# Minibinder designs against YgaV

The target is the HTH-type transcriptional regulator YgaV from Escherichia coli.

Target sequence: MTELAQLQASAEQAAALLKAMSHPKRLLILCMLSGSPGTSAGELTRITGLSASATSQHLARMRDEGLIDSQRDAQRILYSIKNEAVNAIIATLKNVYCP

Starting binder sequence: SDAGLTPREREERRERQELAWLILATEFLAELNRELKRLQRRLERGEITEEEFEREVREWVEKNLRRFMRLMREAGVPEKLVRAFERLIRKLMS

Co-folded model of the target and the binder:
């Protein structure tokens, strides 16, 4: 594997990651999950202020795009961040707005 | 500055700044990817050497990193986030 091929793959992955995160409600979800791994869809719905349906659509897309994972806990589905690069980006954004 | 803003107005400003940062960082990476593909095709055709490819990538990144940092500042992105973008790109290139 060449250094060139690694650079191209990394740039494509980074662009896809940032694009997937580029929505205000998705950023709120990711901020919550960064501080509280294992948060339920119901709590995320409350935090976003969206309908349960709209929140579920965001969560499904974020899972399909590899940003988050879900796990069944009894009668609930709990979400957590899957990609550690997401945690790093969220930490950077929080650091600027919490001086 | 946040002076004179309500809590909701401060939240909305932060959201716009975060989105501006993400949009511009995404566009930078998209432009970089297009340039890498362009230079790769030239390398495959024998129009440039591997050394020239690496130099042109480095020069493109330095020029366009400065340009996008300026665009971020013009869009109101806080300097800490502008510097975070620079660090992200430098880490990507290392």
């Amino acid at each position: 594997m060449t250094e060139l091929a690694q650079l191209q793959a990394s740039a494509e992955q980074a662009a896809a990651l940032l694009k997937a995160m580029s929505h205000p409600k998705r950023l709120l979800i990711l901020c919550m999950l960064s501080g509280s791994p294992g948060t339920s869809a119901g709590e995320l719905t409350r935090i976003t202020g969206l309908s349960a349906s709209a929140t579920s659509q965001h969560l499904a897309r974020m899972r399909d795009e590899g940003l988050i994972d879900s796990q069944r806990d009894a009668q609930r589905i709990l979400y957590s961040i899957k990609n550690e690069a997401v945690n790093a980006i969220i930490a950077t954004l929080k650091n600027v707005y919490c001086p | 500055s946040d002076a004179g803003l309500t809590p909701r107005e401060r939240e909305e400003r932060r959201e716009r700044q975060e989105l501006a940062w993400l949009i511009l960082a995404t566009e930078f990476l998209a432009e970089l990817n297009r340039e890498l593909k362009r230079l790769q095709r030239r390398l495959e055709r024998g129009e440039i050497t591997e050394e020239e490819f690496e130099r042109e990538v480095r020069e493109w990144v330095e020029k366009n990193l400065r340009r996008f940092m300026r665009l971020m500042r013009e869009a109101g992105v806080p300097e800490k986030l502008v510097r975070a973008f620079e660090r992200l790109i430098r880490k990507l290139m290392s």

All structures and binding outcomes here come from predicting each complex and assessing its interface, not from measurement.

## Design 1

What happens when the starting binder, the first incumbent, takes N33->Q in helix 1 with K80->S and A84->Q in helix 3?

Predicted binding is unchanged and poor. Neither version settles reliably on the target, so there are no contacts to compare for these polar replacements. The swaps are dropped.

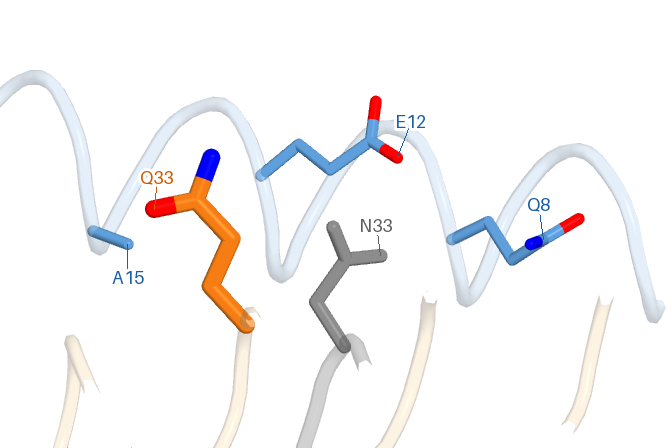
Binder swap N33->Q, with the old side chain in gray, the new one in orange and target Q8, E12 and A15 in blue. These views use one predicted model apiece and draw its polar contacts as dashes; only those that persist from model to model count as bonds in the text.

## Design 2

How does the binder fare with one swap in each helix: E18->D, F68->Y and A84->Q?

The modelled interaction stays just as weak. Aspartate shortens the side chain but keeps its negative charge, while tyrosine and glutamine add polar groups. The binder's placement remains uncertain, and the incumbent stands.

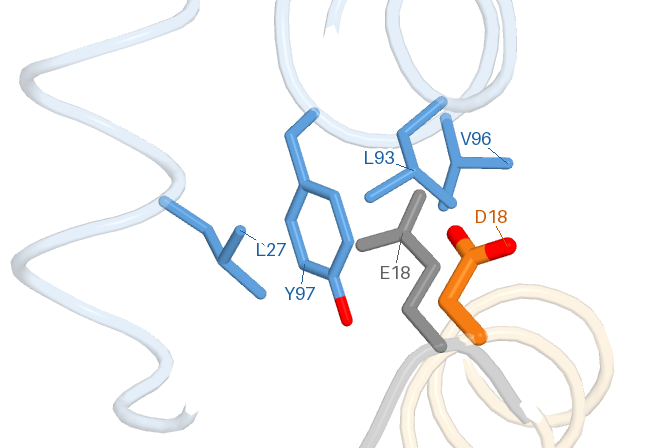
Binder swap E18->D with target L27, L93, V96 and Y97.

## Design 3

What follows from Q17->S in helix 1 and L81->Y in helix 3?

Predicted binding is as poor as before. A shorter polar residue paired with a larger aromatic one still yields no dependable docking arrangement, and neither is kept.

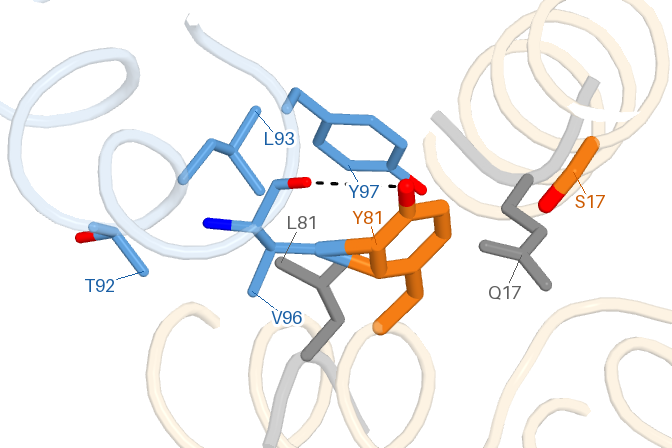
Binder swaps L81->Y and Q17->S with target T92, L93, V96 and Y97.

## Design 4

What does L19->I in helix 1 do alone?

It leaves predicted binding about the same. Isoleucine preserves size and hydrophobicity while moving the branch closer to the backbone. The complex is still poorly defined, so the incumbent remains.

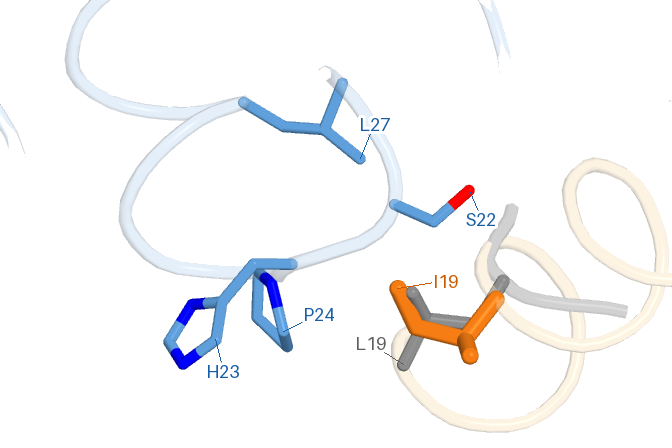
Binder swap L19->I beside target S22, H23, P24 and L27.

## Design 5

How do E27->G and N33->T, both in helix 1, affect the complex?

The modelled interaction is equally weak. Glycine removes a charge, though it generally suits helices poorly, and threonine adds a branch. Without a trustworthy placement, contacts cannot be assigned to either, and both are discarded.

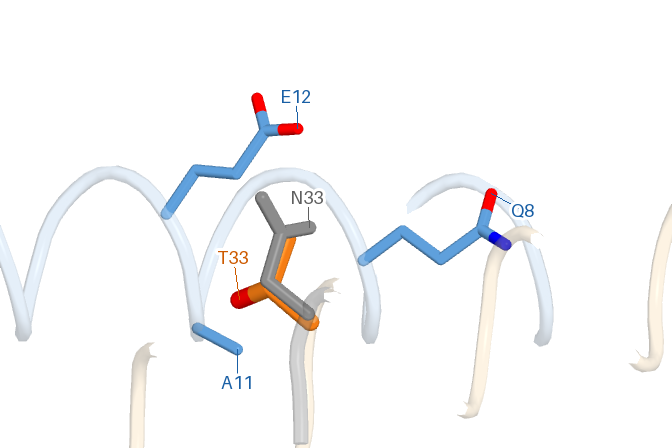
Binder swap N33->T with target Q8, A11 and E12.

## Design 6

What comes of F53->Y in helix 2?

Predicted binding holds at the same poor level. Adding a hydroxyl to the ring does not resolve where the binder sits, and the starting sequence remains the incumbent.

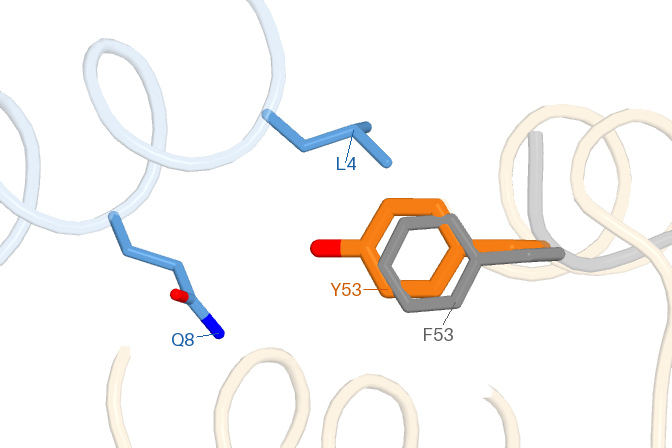
Binder swap F53->Y with target L4 and Q8.

## Design 7

What if helix 1 takes L19->Q and L22->M?

The pair makes no difference to the weak modelled interaction. One leucine gives way to a polar side chain and the other to a more flexible hydrophobic one, but docking stays uncertain. Neither swap goes forward.

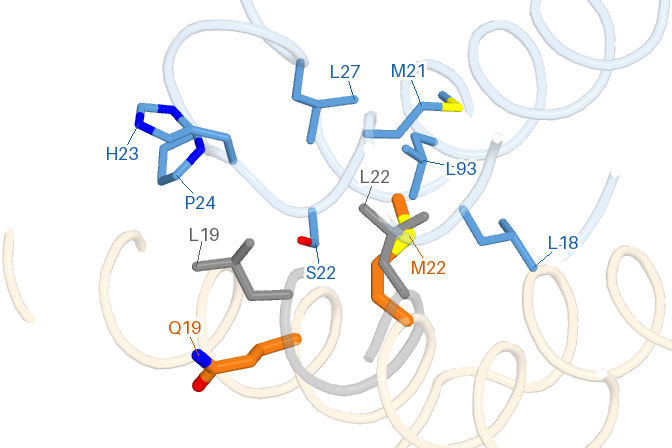
Binder swaps L22->M and L19->Q with target L18, M21, S22, H23, P24, L27 and L93.

## Design 8

What does E18->A in helix 1 do alone?

Predicted binding is greatly improved. The binder now has a well-defined position, with its A18 resting against target Y97. In this sequence background, trading a long, charged side chain for a methyl group may make it easier for the helix to settle beside the aromatic ring. As the only swap, E18->A earns the credit, and this design becomes the incumbent.

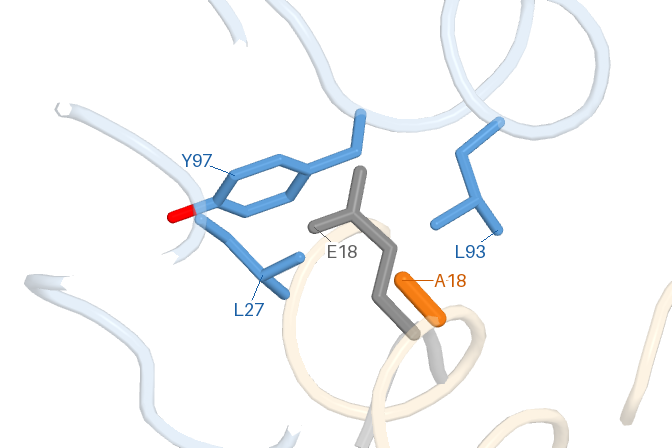
Binder swap E18->A with target L27, L93 and Y97.

## Design 9

How does the incumbent respond to L19->I and L29->F in helix 1?

The modelled interaction probably gets weaker. Binder L19 touches target S22, H23 and P24, whereas I19 loses S22. Binder L29 meets target A14 and A15, and the larger F29 also reaches A11 and L18.

Elsewhere, binder R14 and T26 gain hydrogen bonds to the backbone of target Y97 and K19, respectively, and binder A18 shifts from target Y97 to L93. Binder R14 also leaves target V96, and binder E15 leaves target P24. These mixed changes do not single out either swap, and both are set aside.

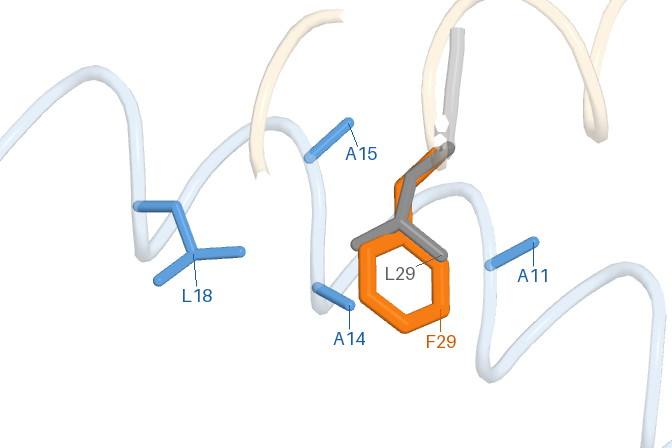
Binder swap L29->F facing target A11, A14, A15 and L18.

## Design 10

What is the effect of A84->Q in helix 3 by itself?

Predicted binding is reduced. Binder A84 only grazes target T92, yet with glutamine the binder can no longer be placed reliably. A plausible reading is that a long polar side chain is hard to accommodate here. Alanine stays.

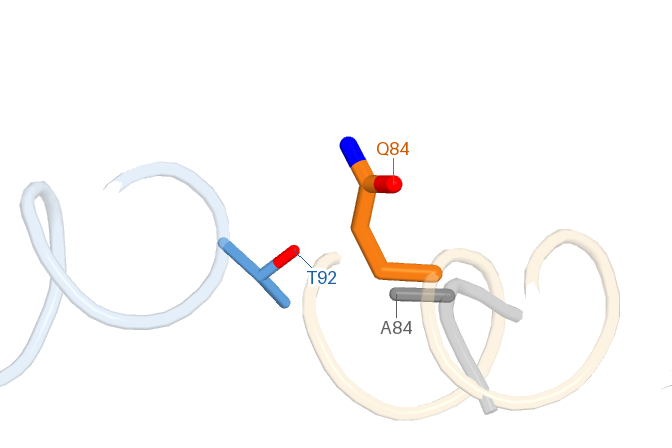
Binder swap A84->Q near target T92.

## Design 11

What results from E50->V and V57->F in helix 2, together with L81->W in helix 3?

The modelled interaction gets weaker. Binder position 50 loses its contact with target M1, while binder F57 reaches target L7, where valine has no steady partner. Binder L81 lies against target T92, L93 and V96; the bulkier W81 exchanges T92 for Y97.

Binder L36 gains target L4, but binder R14, E15 and T26 lose target V96, P24 and K19, respectively. The added rings may displace helix 1, although no swap is isolated. The incumbent stands.

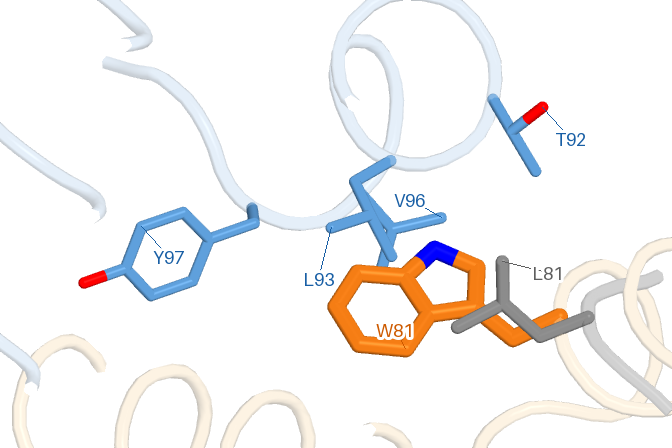
Binder swap L81->W with target T92, L93, V96 and Y97.

## Design 12

What happens with R14->Q and T26->A in helix 1?

The modelled interaction gets much stronger. Binder R14 contacts target V96 and Y97, and the neutral Q14 keeps only Y97. Binder T26 touches target K19, while the smaller A26 meets L18 as well. Alanine favors helices and may let this one sit closer.

Around target Y97, binder Q17 gains a hydrogen bond and binder P78 gains packing, as binder E15 withdraws and binder A18 moves toward target L93. A hydrogen bond from binder N33 to target E12 disappears. Both swaps enter the new incumbent, with their separate contributions unknown.

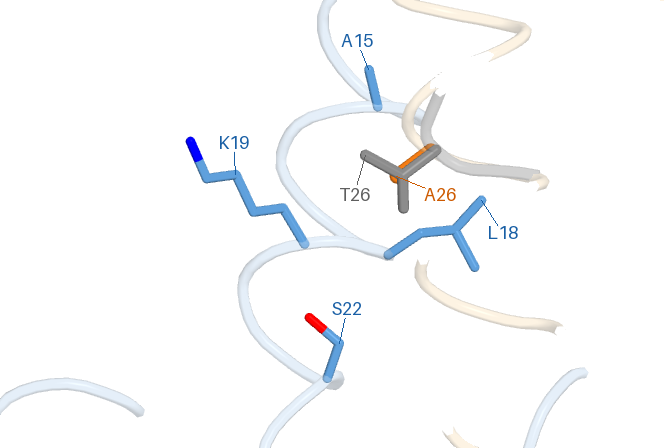
Binder swap T26->A with target A15, L18, K19 and S22.

## Design 13

How do W21->F and L29->F in helix 1 play out?

Predicted binding is slightly improved. Binder W21 lies against target I89 and L93, whereas the smaller F21 just brushes L93. Binder F29 keeps the leucine's contacts with target A11, A14 and A15 and adds L18. Those small alanines plausibly leave room for a ring, although Design 9 shows that F29 does not guarantee a gain.

Binder L32 and N33 pick up target A11 and E12, respectively, and the backbone of binder L36 hydrogen-bonds to target Q8. Binder M93 loses target L7. The pair is carried forward.

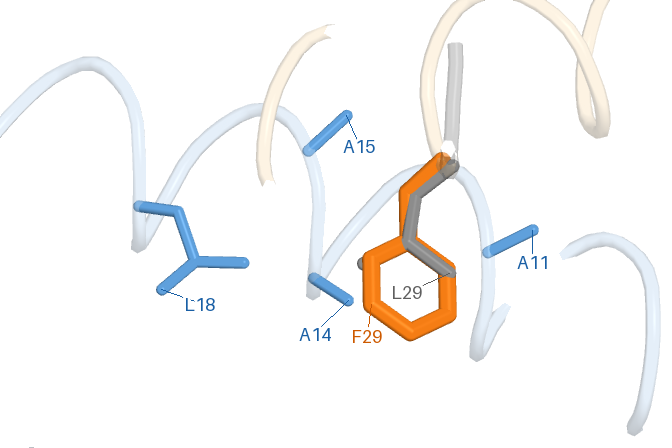
Binder swap L29->F among target A11, A14, A15 and L18.

## Design 14

What do Q14->N, A30->I and L43->Y along helix 1 produce?

Predicted binding is essentially unchanged. Binder N14 preserves the contact with target Y97, and binder I30, like alanine, only skims target A15. Binder position 43 trades a faint contact with target L4 for packing against M1.

Binder E50 also engages target M1 and binder M93 regains target L7, while the hydrogen bond to target Q8 is lost. Contacts at a chain end, often mobile, may count for little. The incumbent is retained.

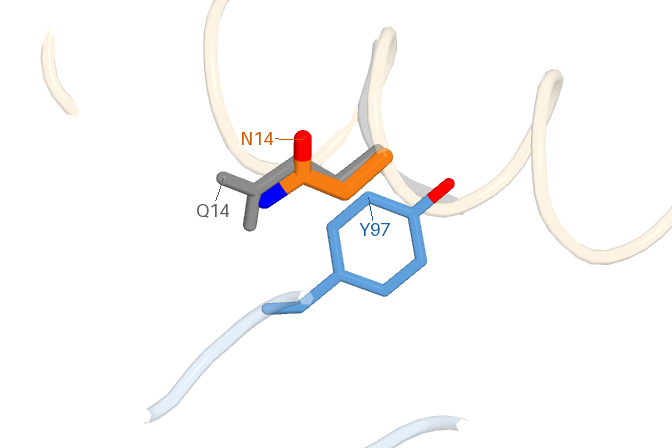
Binder swap Q14->N beside target Y97.

## Design 15

What if helix 1 receives Q17->E and A18->E?

The modelled interaction stays about as strong. Binder E17 hydrogen-bonds to target Y97 as glutamine does. Binder A18 sits at the edge of contact with target L27, L93 and Y97, and the longer E18 presses against L27 and Y97. Binder N33 and K37 gain target A11 and Q8, respectively, while binder L36 loses its hydrogen bond.

Glutamate at binder position 18 is therefore tolerated here, which suggests that the large effect in Design 8 depends on the surrounding sequence. Neither swap is kept.

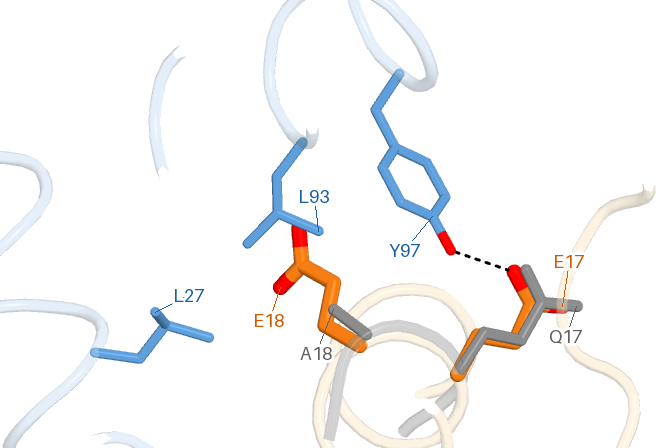
Binder swaps A18->E and Q17->E with target L27, L93 and Y97.

## Design 16

How does the binder fare with L19->I, F21->W and I23->R in helix 1?

Predicted binding is improved. Binder I19 retains the leucine's contacts with target S22, H23 and P24 and adds L27. Restoring binder W21 turns a marginal touch on target L93 into packing against T92 and L93. Binder I23 scarcely reaches target S22, but R23 lies against it and hydrogen-bonds to its backbone. Binder L36 loses its hydrogen bond to target Q8.

Loops often expose backbone carbonyls, which may explain why a long donor suits target S22. Still, no swap is isolated, and I19 brings no gain in Designs 4 and 9. All three pass into the new incumbent.

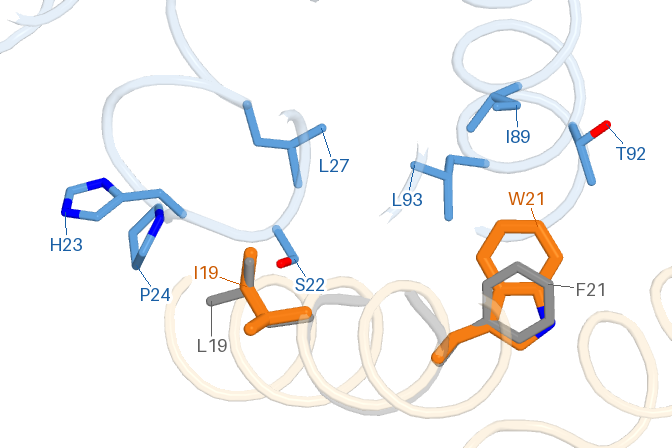
Binder swaps L19->I and F21->W with target S22, H23, P24, L27, I89, T92 and L93.

## Design 17

What follows from L32->R in helix 1 and A84->T in helix 3?

Together they weaken the modelled interaction. Binder L32 sits against target A11, which R32 hardly reaches, while binder position 84 stays in slight contact with target T92. Binder F29 loses target A11, and binder L36 loses target L7 and Q8.

Binder N33 gains a hydrogen bond to the backbone of target E12, and binder L88 and K91 meet target Q8, apparently without compensating. A charge may disrupt this hydrophobic stretch of helix 1, though threonine could contribute too. Both swaps are rejected.

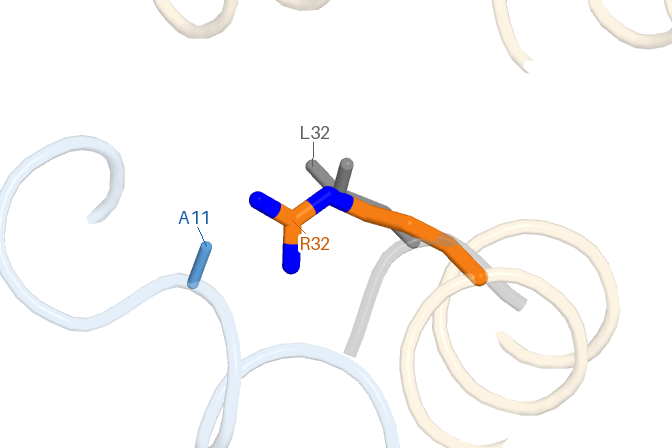
Binder swap L32->R near target A11.

## Design 18

What comes of N33->D in helix 1?

Predicted binding hardly moves. Binder N33 contacts target E12; D33 adds target A11 but brings a negative charge close to that glutamate. Binder W21, K37 and L81 gain target I89, Q8 and T92, respectively. Extra packing may offset the repulsion, and the incumbent keeps asparagine.

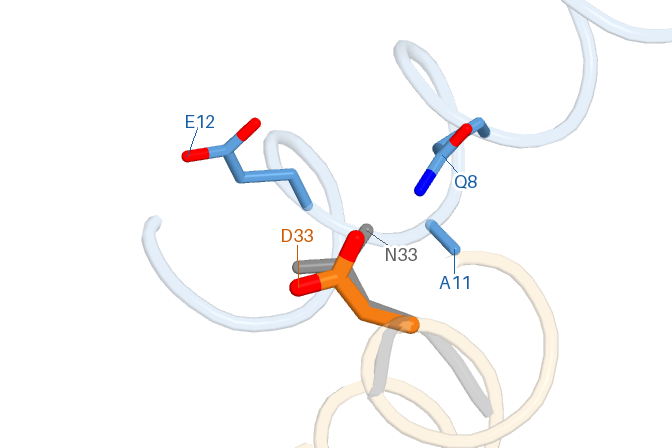
Binder swap N33->D with target Q8, A11 and E12.

## Design 19

What is the effect of A30->Q in helix 1?

The modelled interaction is much the same. Binder A30 brushes target A15, and Q30 only grazes A15 and K19. Binder Q40 gains a hydrogen bond to target Q8 as binder N33 loses target E12. Together with Design 14, this suggests that position 30 is peripheral. The swap is dropped.

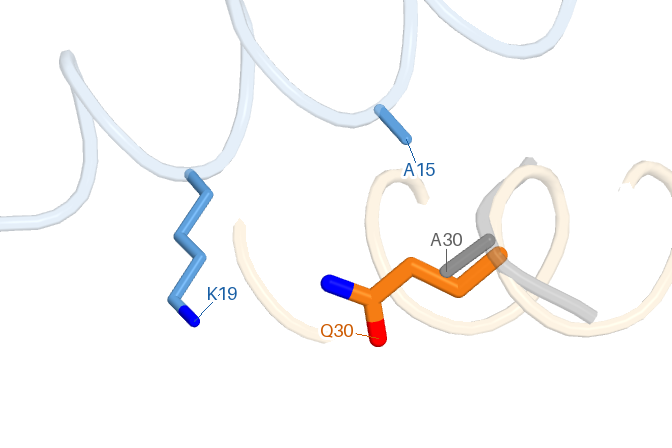
Binder swap A30->Q with target A15 and K19.

## What YgaV wants from a binder

Design 16 is the best overall, with predicted binding far stronger than the start's. It carries R14->Q, E18->A, L19->I, I23->R, T26->A and L29->F.

Final binder sequence: SDAGLTPREREERQERQAIAWLRLAAEFFAELNRELKRLQRRLERGEITEEEFEREVREWVEKNLRRFMRLMREAGVPEKLVRAFERLIRKLMS

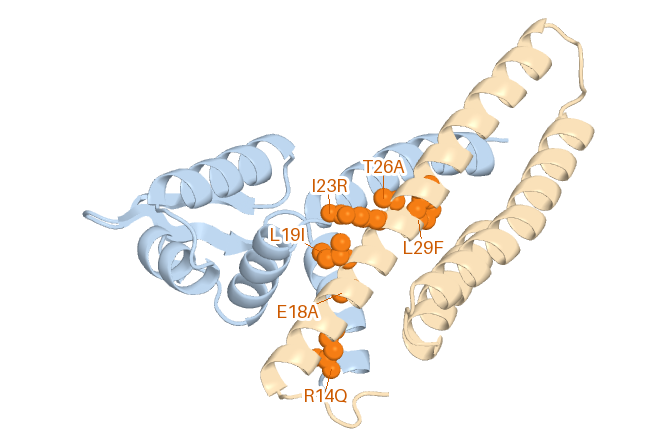
The whole final complex, with the target in pale blue, the binder in pale orange and side chains that differ from the start as orange spheres.

The predictions favor a largely hydrophobic face on binder helix 1. Its F29, L32 and L36 cover the target helix from L7 to L18, while its I19 and L22 meet the target region from M21 to L27. Binder W21, helped by P78 and L81, covers target T92, L93, V96 and Y97.

Alanines at binder positions 18 and 26 accompany the largest predicted gains, although the benefit of A18 depends on context and A26 arrives together with Q14. The models also favor polar side chains with a hydrogen-bond partner: binder Q17 with target Y97, and binder R23 with the backbone of target S22. Binder positions 30 and 33 appear tolerant.

The predictions disfavor glutamine at binder position 84. Less certainly, because the swaps come in groups, they argue against arginine at binder position 32 and large aromatics at 57 and 81.